A methionine on a helix of the target, a DUF4276 family protein from Archangiaceae, sat in the middle of this binding site. To one side ran a strand with backbone open to hydrogen bonding, and around it lay helices and loops rich in charged residues.

Target sequence: MGSRRVRVVVLCEGMADYRFAYRCLRQCGWREDQITANISRSGRGSAYDHVLDAYPAEVHANRKGMGQRDLLVVIDADTQPEGGRERQLAERLRVAGESARGRKERISLWVPRRQMETWVRFLKHGKADEQTDYKRIHAVRDEDRQPAAQKFARMLATRQPMPHGVVRSMRKAVDEFERIRAAPAGQSPVRRKRKGPRS

The binder was an 84-residue minibinder that met this surface with its first two helices.

Starting sequence: SELNRQQIELIRAIDRLHERIENADRDGKLSRRDARDLDAELIRIMNNLTRGKQDHSDRAPRRFRQLLRDFQDLVREFERLVNR

The two are predicted to dock like this:
Amino acid sequence: MGSRRVRVVVLCEGMADYRFAYRCLRQCGWREDQITANISRSGRGSAYDHVLDAYPAEVHANRKGMGQRDLLVVIDADTQPEGGRERQLAERLRVAGESARGRKERISLWVPRRQMETWVRFLKHGKADEQTDYKRIHAVRDEDRQPAAQKFARMLATRQPMPHGVVRSMRKAVDEFERIRAAPAGQSPVRRKRKGPRS
Amino acid sequence: SELNRQQIELIRAIDRLHERIENADRDGKLSRRDARDLDAELIRIMNNLTRGKQDHSDRAPRRFRQLLRDFQDLVREFERLVNR
Repeated sequence: MGSRRVRVVVLCEGMADYRFAYRCLRQCGWREDQITANISRSGRGSAYDHVLDAYPAEVHANRKGMGQRDLLVVIDADTQPEGGRERQLAERLRVAGESARGRKERISLWVPRRQMETWVRFLKHGKADEQTDYKRIHAVRDEDRQPAAQKFARMLATRQPMPHGVVRSMRKAVDEFERIRAAPAGQSPVRRKRKGPRS
Repeated sequence: SELNRQQIELIRAIDRLHERIENADRDGKLSRRDARDLDAELIRIMNNLTRGKQDHSDRAPRRFRQLLRDFQDLVREFERLVNR
């Protein structure tokens, strides 16, 4: 058998987000028993609060996993300014007393703008914009999500140039995925927070 | 392991029920409120199930059986609501 991926936690706002990420991770080589859900139970405006509130604990658990855990966060940008959700996550981490996310730390952030439906629309039609609320206008059907996830998984797996017209949030997510794309070498990412004195 | 296989099968069943709930909501067979309530419980089961796959204690089979019962109850509630 070849080298094995480590367990990944998907921290996200809803089942559709989880299933999209799940399909991507499965196609990228994670086994079904390596993917753990942490999904918000709220379907309204408090779903992003769950992600923000749970993030420090998930980061802490990831750091204590001795290099044997990955974290993928999926949180919609909605109307936040560029980088807004990332700053909110970072602030929650700081307030909880956790060190900032390390440059190579195995924590990936996906921040679809305005929401995941933008990505599904782009993957199905070859274009989308980040200002339209595709969720509110019901532009995406459930049956569209699996083929879109398969296409996105291929983008995550390859180093080919990004498709013309790719929305900014998708490009950022591909860059973010590089943090966990390769199986780890068995190293702890943040040693003073996870295992004690020296690493 | 047998428990591991059963957990994976339940995860797949949860995925199928999620799709059924979404389709029923879209087709008007389920109120928006009922779809949300069913989905919230399904999410609770999924979160606990996938977290519980790391539990190798003697309590792991009991926790799984509880989640399986909760899921079976949810399927029955879904069918009751759709067939009302």

Every structure and outcome here was computed, so the verdicts reflect predicted interfaces and no affinity was measured. Each variant made one replacement in the reference, meaning the best design up to that point, and was compared with it.

My guess from the predictions was that Q54H left binding about unchanged. On the binder's second helix, the glutamine had rested against target R7. Histidine kept that contact and added a hydrogen bond to the same arginine, with no evident benefit, so the starting design remained the reference.

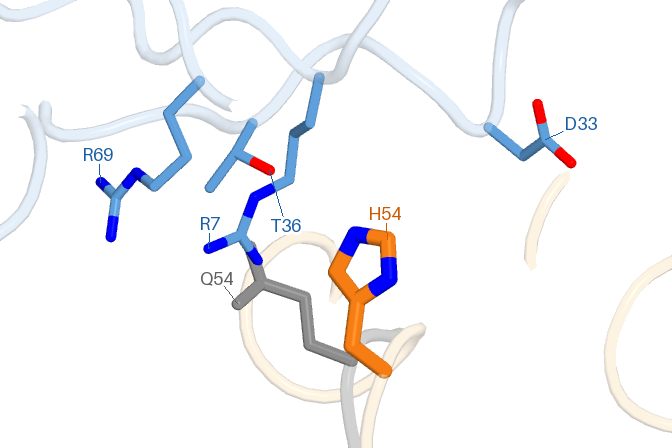
Q54H near target R7, D33, T36 and R69, with the old side chain in gray, the new one in orange and target residues in blue. These views use one predicted model apiece and draw its polar contacts as dashes; the text follows the consensus of the predictions, so the two can differ.

Under R12K, on the first helix, predicted affinity held steady. The arginine had formed a salt bridge with target E32, whereas the shorter lysine kept the positive charge but found no lasting partner. That bridge seemed to contribute little, as is common for charge pairs open to water.

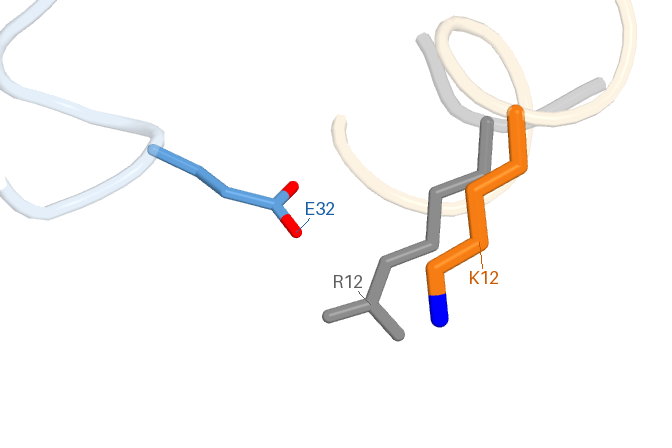
R12K beside target E32.

The sequence containing N4D was modelled to bind about as tightly as the reference. Near the start of the first helix, the asparagine had only grazed target D33, and aspartate made no stable contact. An acid near another acid can be costly, but this position was probably too peripheral for it to matter.

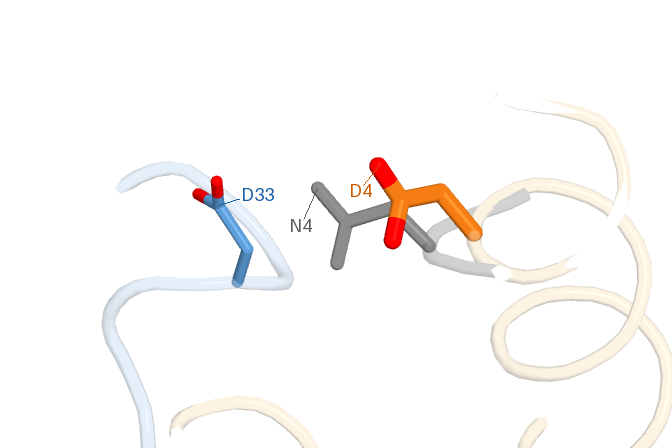
N4D beside target D33.

The predictions suggested that H18M weakened binding. Both histidine and methionine reached from the first helix to lie against target M15, the methionine at the center of the site, but elsewhere binder N47 lost its contact with target N38. The flat, polar ring may have seated the helix in a way that a flexible, oily chain could not, though the contacts left the cause uncertain.

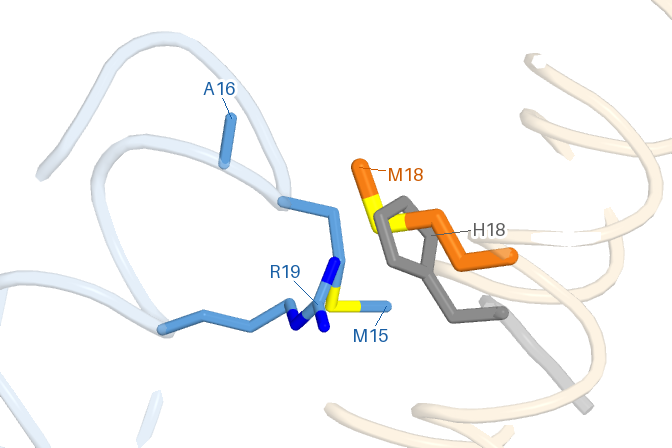
H18M with target M15, A16 and R19.

With T50S, computed affinity stayed roughly level. This second-helix position faced the target strand, where threonine lay against T36 and A37 and hydrogen-bonded to the backbone of A37. Serine preserved all of that, and binder K53 gained a hydrogen bond to the backbone of target I35. Since serine is threonine minus a methyl group, the methyl appeared dispensable.

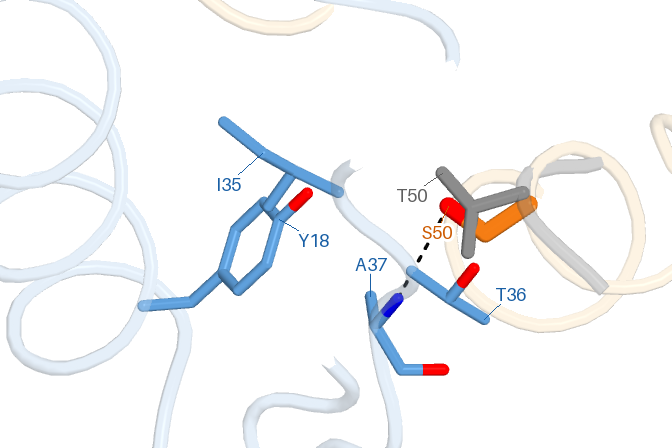
T50S with target Y18, I35, T36 and A37.

The variant carrying T50V was predicted to bind far more loosely. It could not be placed on the target with any confidence, so there were no new contacts to inspect. Valine has nearly the shape of threonine, with a methyl in place of the hydroxyl, which pointed to the hydrogen bond with the target A37 backbone as the important loss.

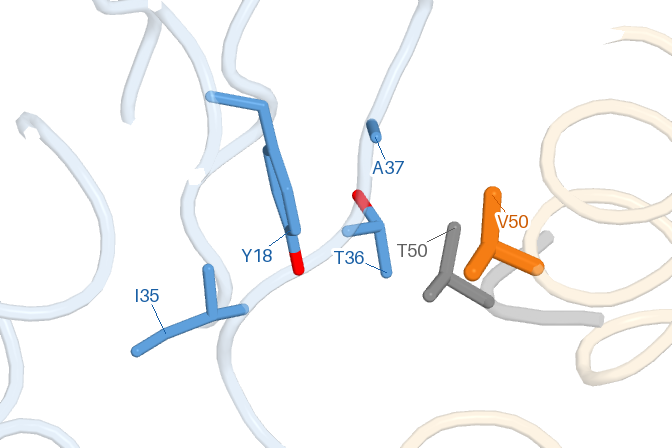
T50V with target Y18, I35, T36 and A37.

My reading of the prediction for D39N was that binding hardly changed. The aspartate, on the second helix, had just brushed target M15, and the neutral asparagine held no steady contact. Elsewhere, binder Q54 gained a hydrogen bond to target T36 and binder R26 no longer sat close to target R141, but these shifts brought no net advantage.

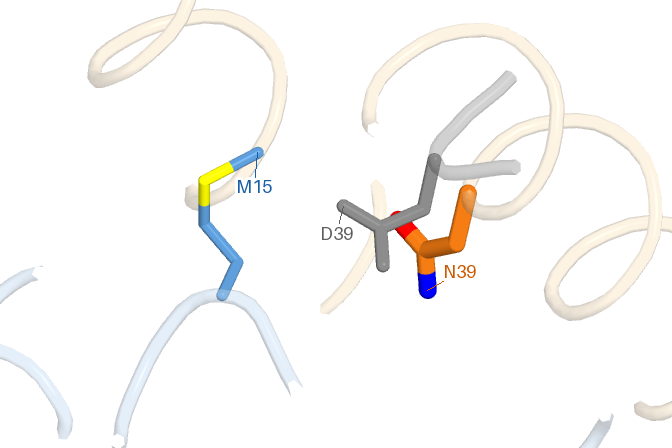
D39N beside target M15.

Under T50M, predicted affinity fell sharply. Methionine touched target Y18 as well as T36 and A37, but gave up the hydrogen bond to the strand. Along the same helix, binder L42, M46 and N47 lost their contacts with target M15, Y18 and N38, respectively. The longer side chain probably both removed an anchor and propped the helix away from the surface.

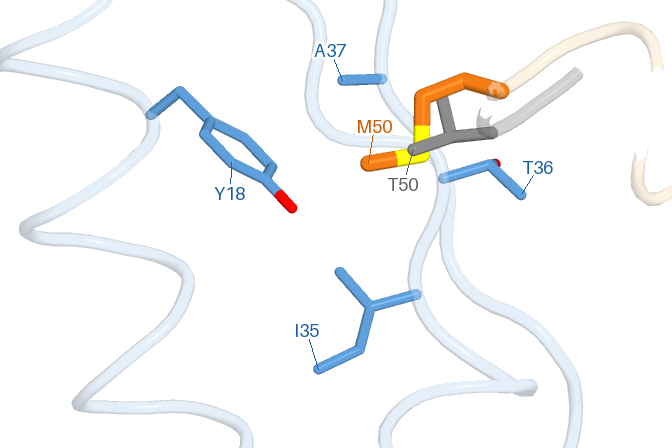
T50M with target Y18, I35, T36 and A37.

The sequence containing I8V bound with much the same tightness in the model. Isoleucine on the first helix had scarcely reached target E32, while the smaller valine settled against it. Meanwhile binder K53 lost its hydrogen bond to the backbone of that glutamate. The two changes were either minor or offset each other.

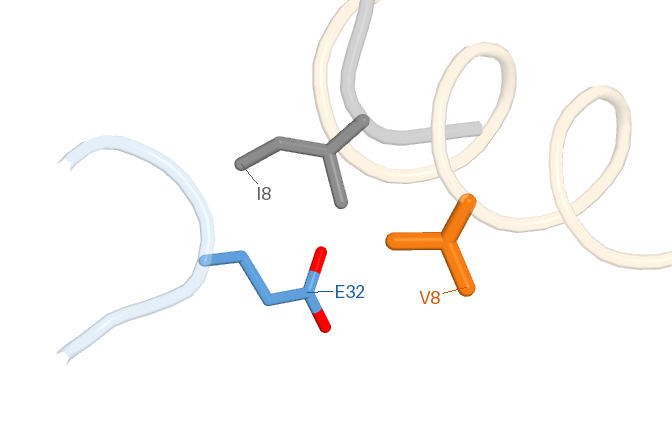
I8V beside target E32.

Going by the predictions, N47V weakened binding. From the second helix, asparagine had lain against target N38 and I39 and hydrogen-bonded to the I39 backbone. Valine kept only the packing against I39. As at binder position 50, the target strand seemed to need a polar partner for its backbone, which a hydrocarbon side chain cannot supply.

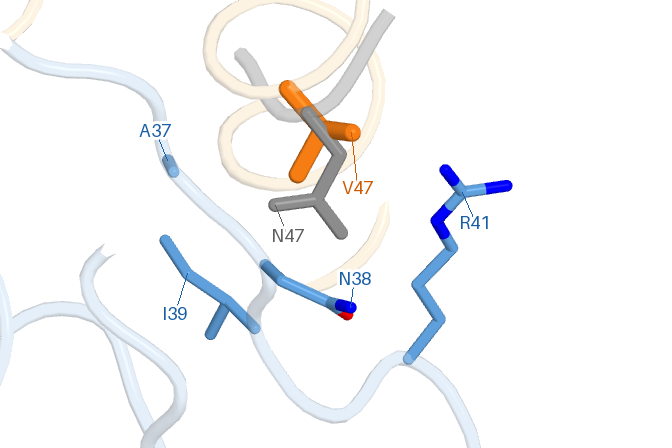
N47V with target A37, N38, I39 and R41.

Under Q54F, predicted affinity went up, and this variant became the reference. Glutamine had leaned on target R7, yet phenylalanine had no consistent contact of its own. Elsewhere, binder I11 met target Y22 and the backbone of binder T50 gained a hydrogen bond to target T36. In exchange, T50 lost its packing against target A37, and binder K53 lost its bond to the target E32 backbone. A small shift in how the binder sat may have helped, but the contacts offered no direct explanation.

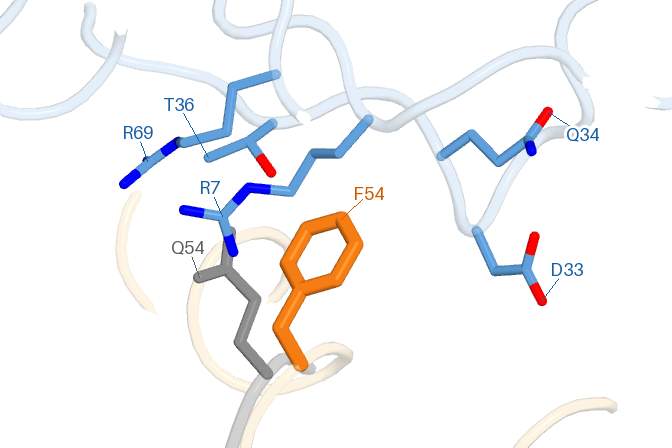
Q54F with target R7, D33, Q34, T36 and R69.

The sequence that added T50Y was computed to bind far more loosely than this new reference. Tyrosine lay against target Y18, T36 and A37 and hydrogen-bonded to Y18, but the threonine's bonds to target T36 and A37 were gone. Binder I11, D15 and L42 also lost contacts with target Y22, R23 and M15, respectively, and gains such as a salt bridge from binder E22 to target R19 did not compensate. A hydroxyl at the far end of a large ring apparently could not stand in for one held close to the helix.

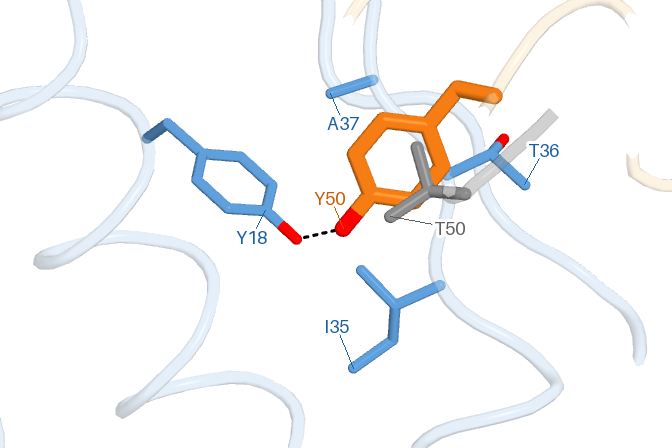
T50Y with target Y18, I35, T36 and A37.

My expectation from the model was that T50L greatly weakened binding. Leucine pressed against target Y18 and A37 without making the threonine's hydrogen bonds, and binder I11, D15 and L42 suffered the same losses as with tyrosine. New contacts from binder K53 and F54 did not rescue it. Of the replacements at position 50, only serine had been tolerated, which suggested a need for a small side chain bearing a hydroxyl.

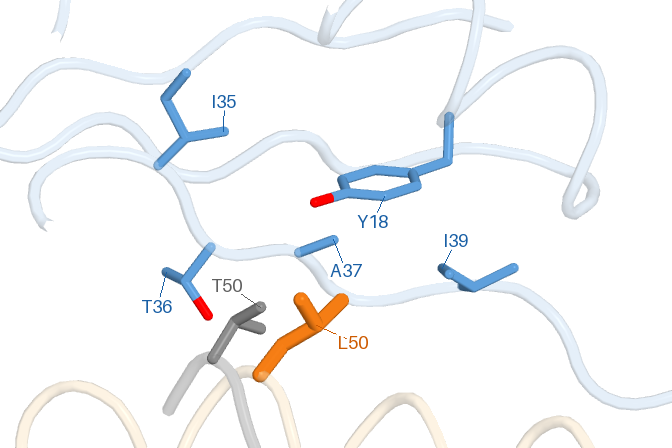
T50L with target Y18, I35, T36, A37 and I39.

With R26H, computed affinity rose, and the replacement joined Q54F in the reference. The first-helix arginine had formed a salt bridge with target E143, whereas histidine nestled against A139 and R141 in a target loop. Binder E22 and D27 gained salt bridges to target R145 and R141, respectively, and binder E19 came into contact with target D142. A shorter, mostly neutral side chain plausibly let the binder's acids approach the target's arginines.

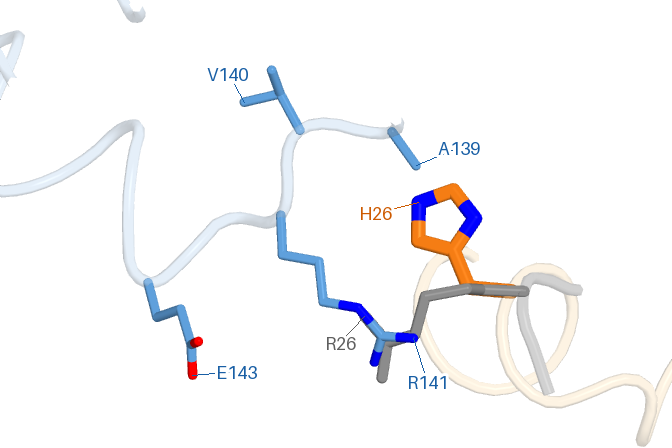
R26H with target A139, V140, R141 and E143.

The variant containing N47L was predicted to hold the target far more loosely, and no reliable bound arrangement emerged. Leucine is close to asparagine in size but lacks the amide that had bonded to the backbone of target I39. Together with the valine result, this implied that hydrophobic packing could not replace that bond.

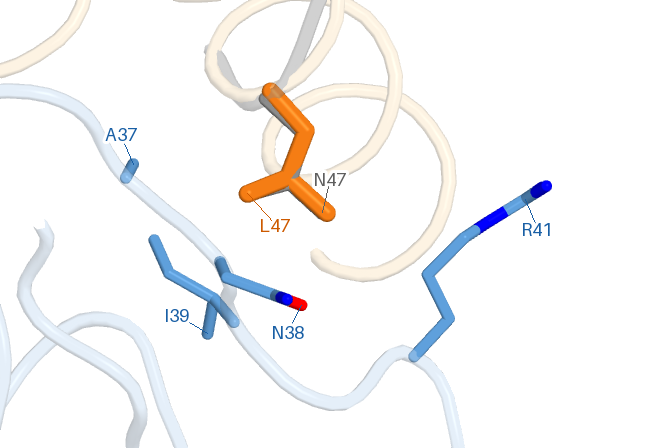
N47L laid onto the earlier design's pose, with target A37, N38, I39 and R41.

The predictions indicated that K53I strengthened binding, so it too was carried forward. In the reference, this second-helix lysine had no persistent partner. Isoleucine rested against target D33, and neighboring binder F54 now lay on target R7, although the backbone of binder T50 lost its hydrogen bond to target T36. Trading a long, mobile side chain for a compact one may have helped this stretch of helix settle, bringing the aromatic ring against the arginine.

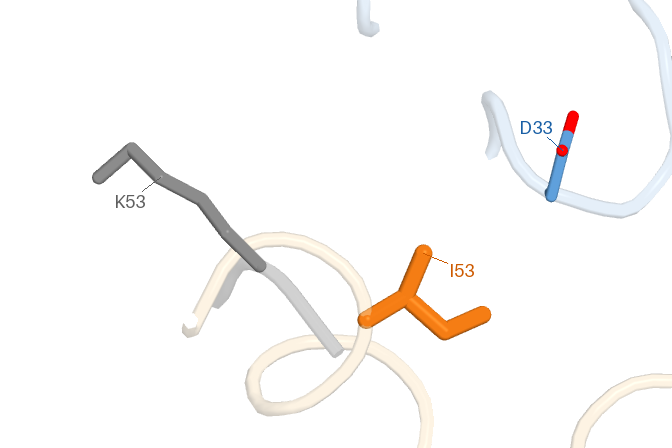
K53I beside target D33.

Under R36Q, predicted affinity barely moved, and the reference stayed as it was. Neither arginine nor glutamine at this second-helix position kept in touch with the target, so removing the charge presumably had little to act on.

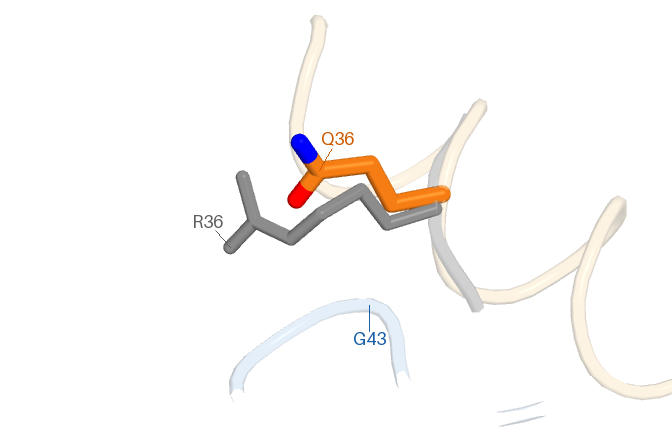
R36Q near target G43.

The best design overall combined R26H, K53I and Q54F. Its interface was modelled with confidence, and it was predicted to bind far better than the starting sequence.

Final sequence: SELNRQQIELIRAIDRLHERIENADHDGKLSRRDARDLDAELIRIMNNLTRGIFDHSDRAPRRFRQLLRDFQDLVREFERLVNR

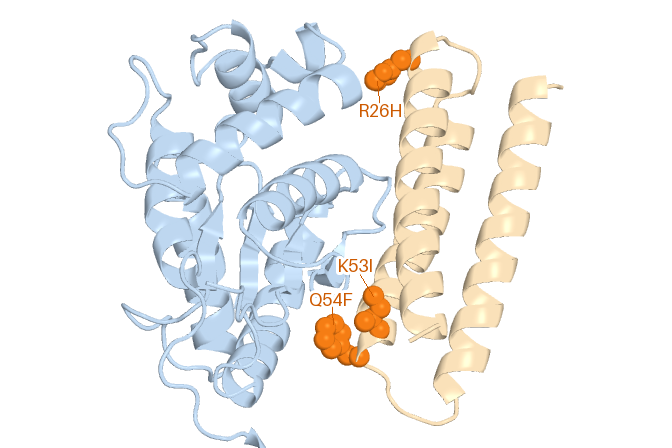
The final complex, with the target in pale blue, the binder in pale orange and the side chains from R26H, K53I and Q54F as orange spheres.

Above all, the predictions favored a binder that hydrogen-bonded to the target's strand, with asparagine at binder position 47 for the backbone of target I39, and threonine or serine at position 50 for that of target A37. Beside these anchors, hydrophobic binder L42, I43 and M46 covered target M15, though they were never varied. At binder position 18, which faced the same residue, histidine was preferred to methionine.

At the edges, the predictions favored histidine over arginine at binder position 26, with acidic neighbors to meet target R141 and R145. They also favored isoleucine and phenylalanine at binder positions 53 and 54, next to target D33 and R7. Modest replacements at binder positions 4, 8, 12, 36 and 39 made little difference. The changes most worth avoiding were nonpolar side chains at binder position 47 and nonpolar or bulky ones at position 50, where no added packing made up for the missing hydrogen bond.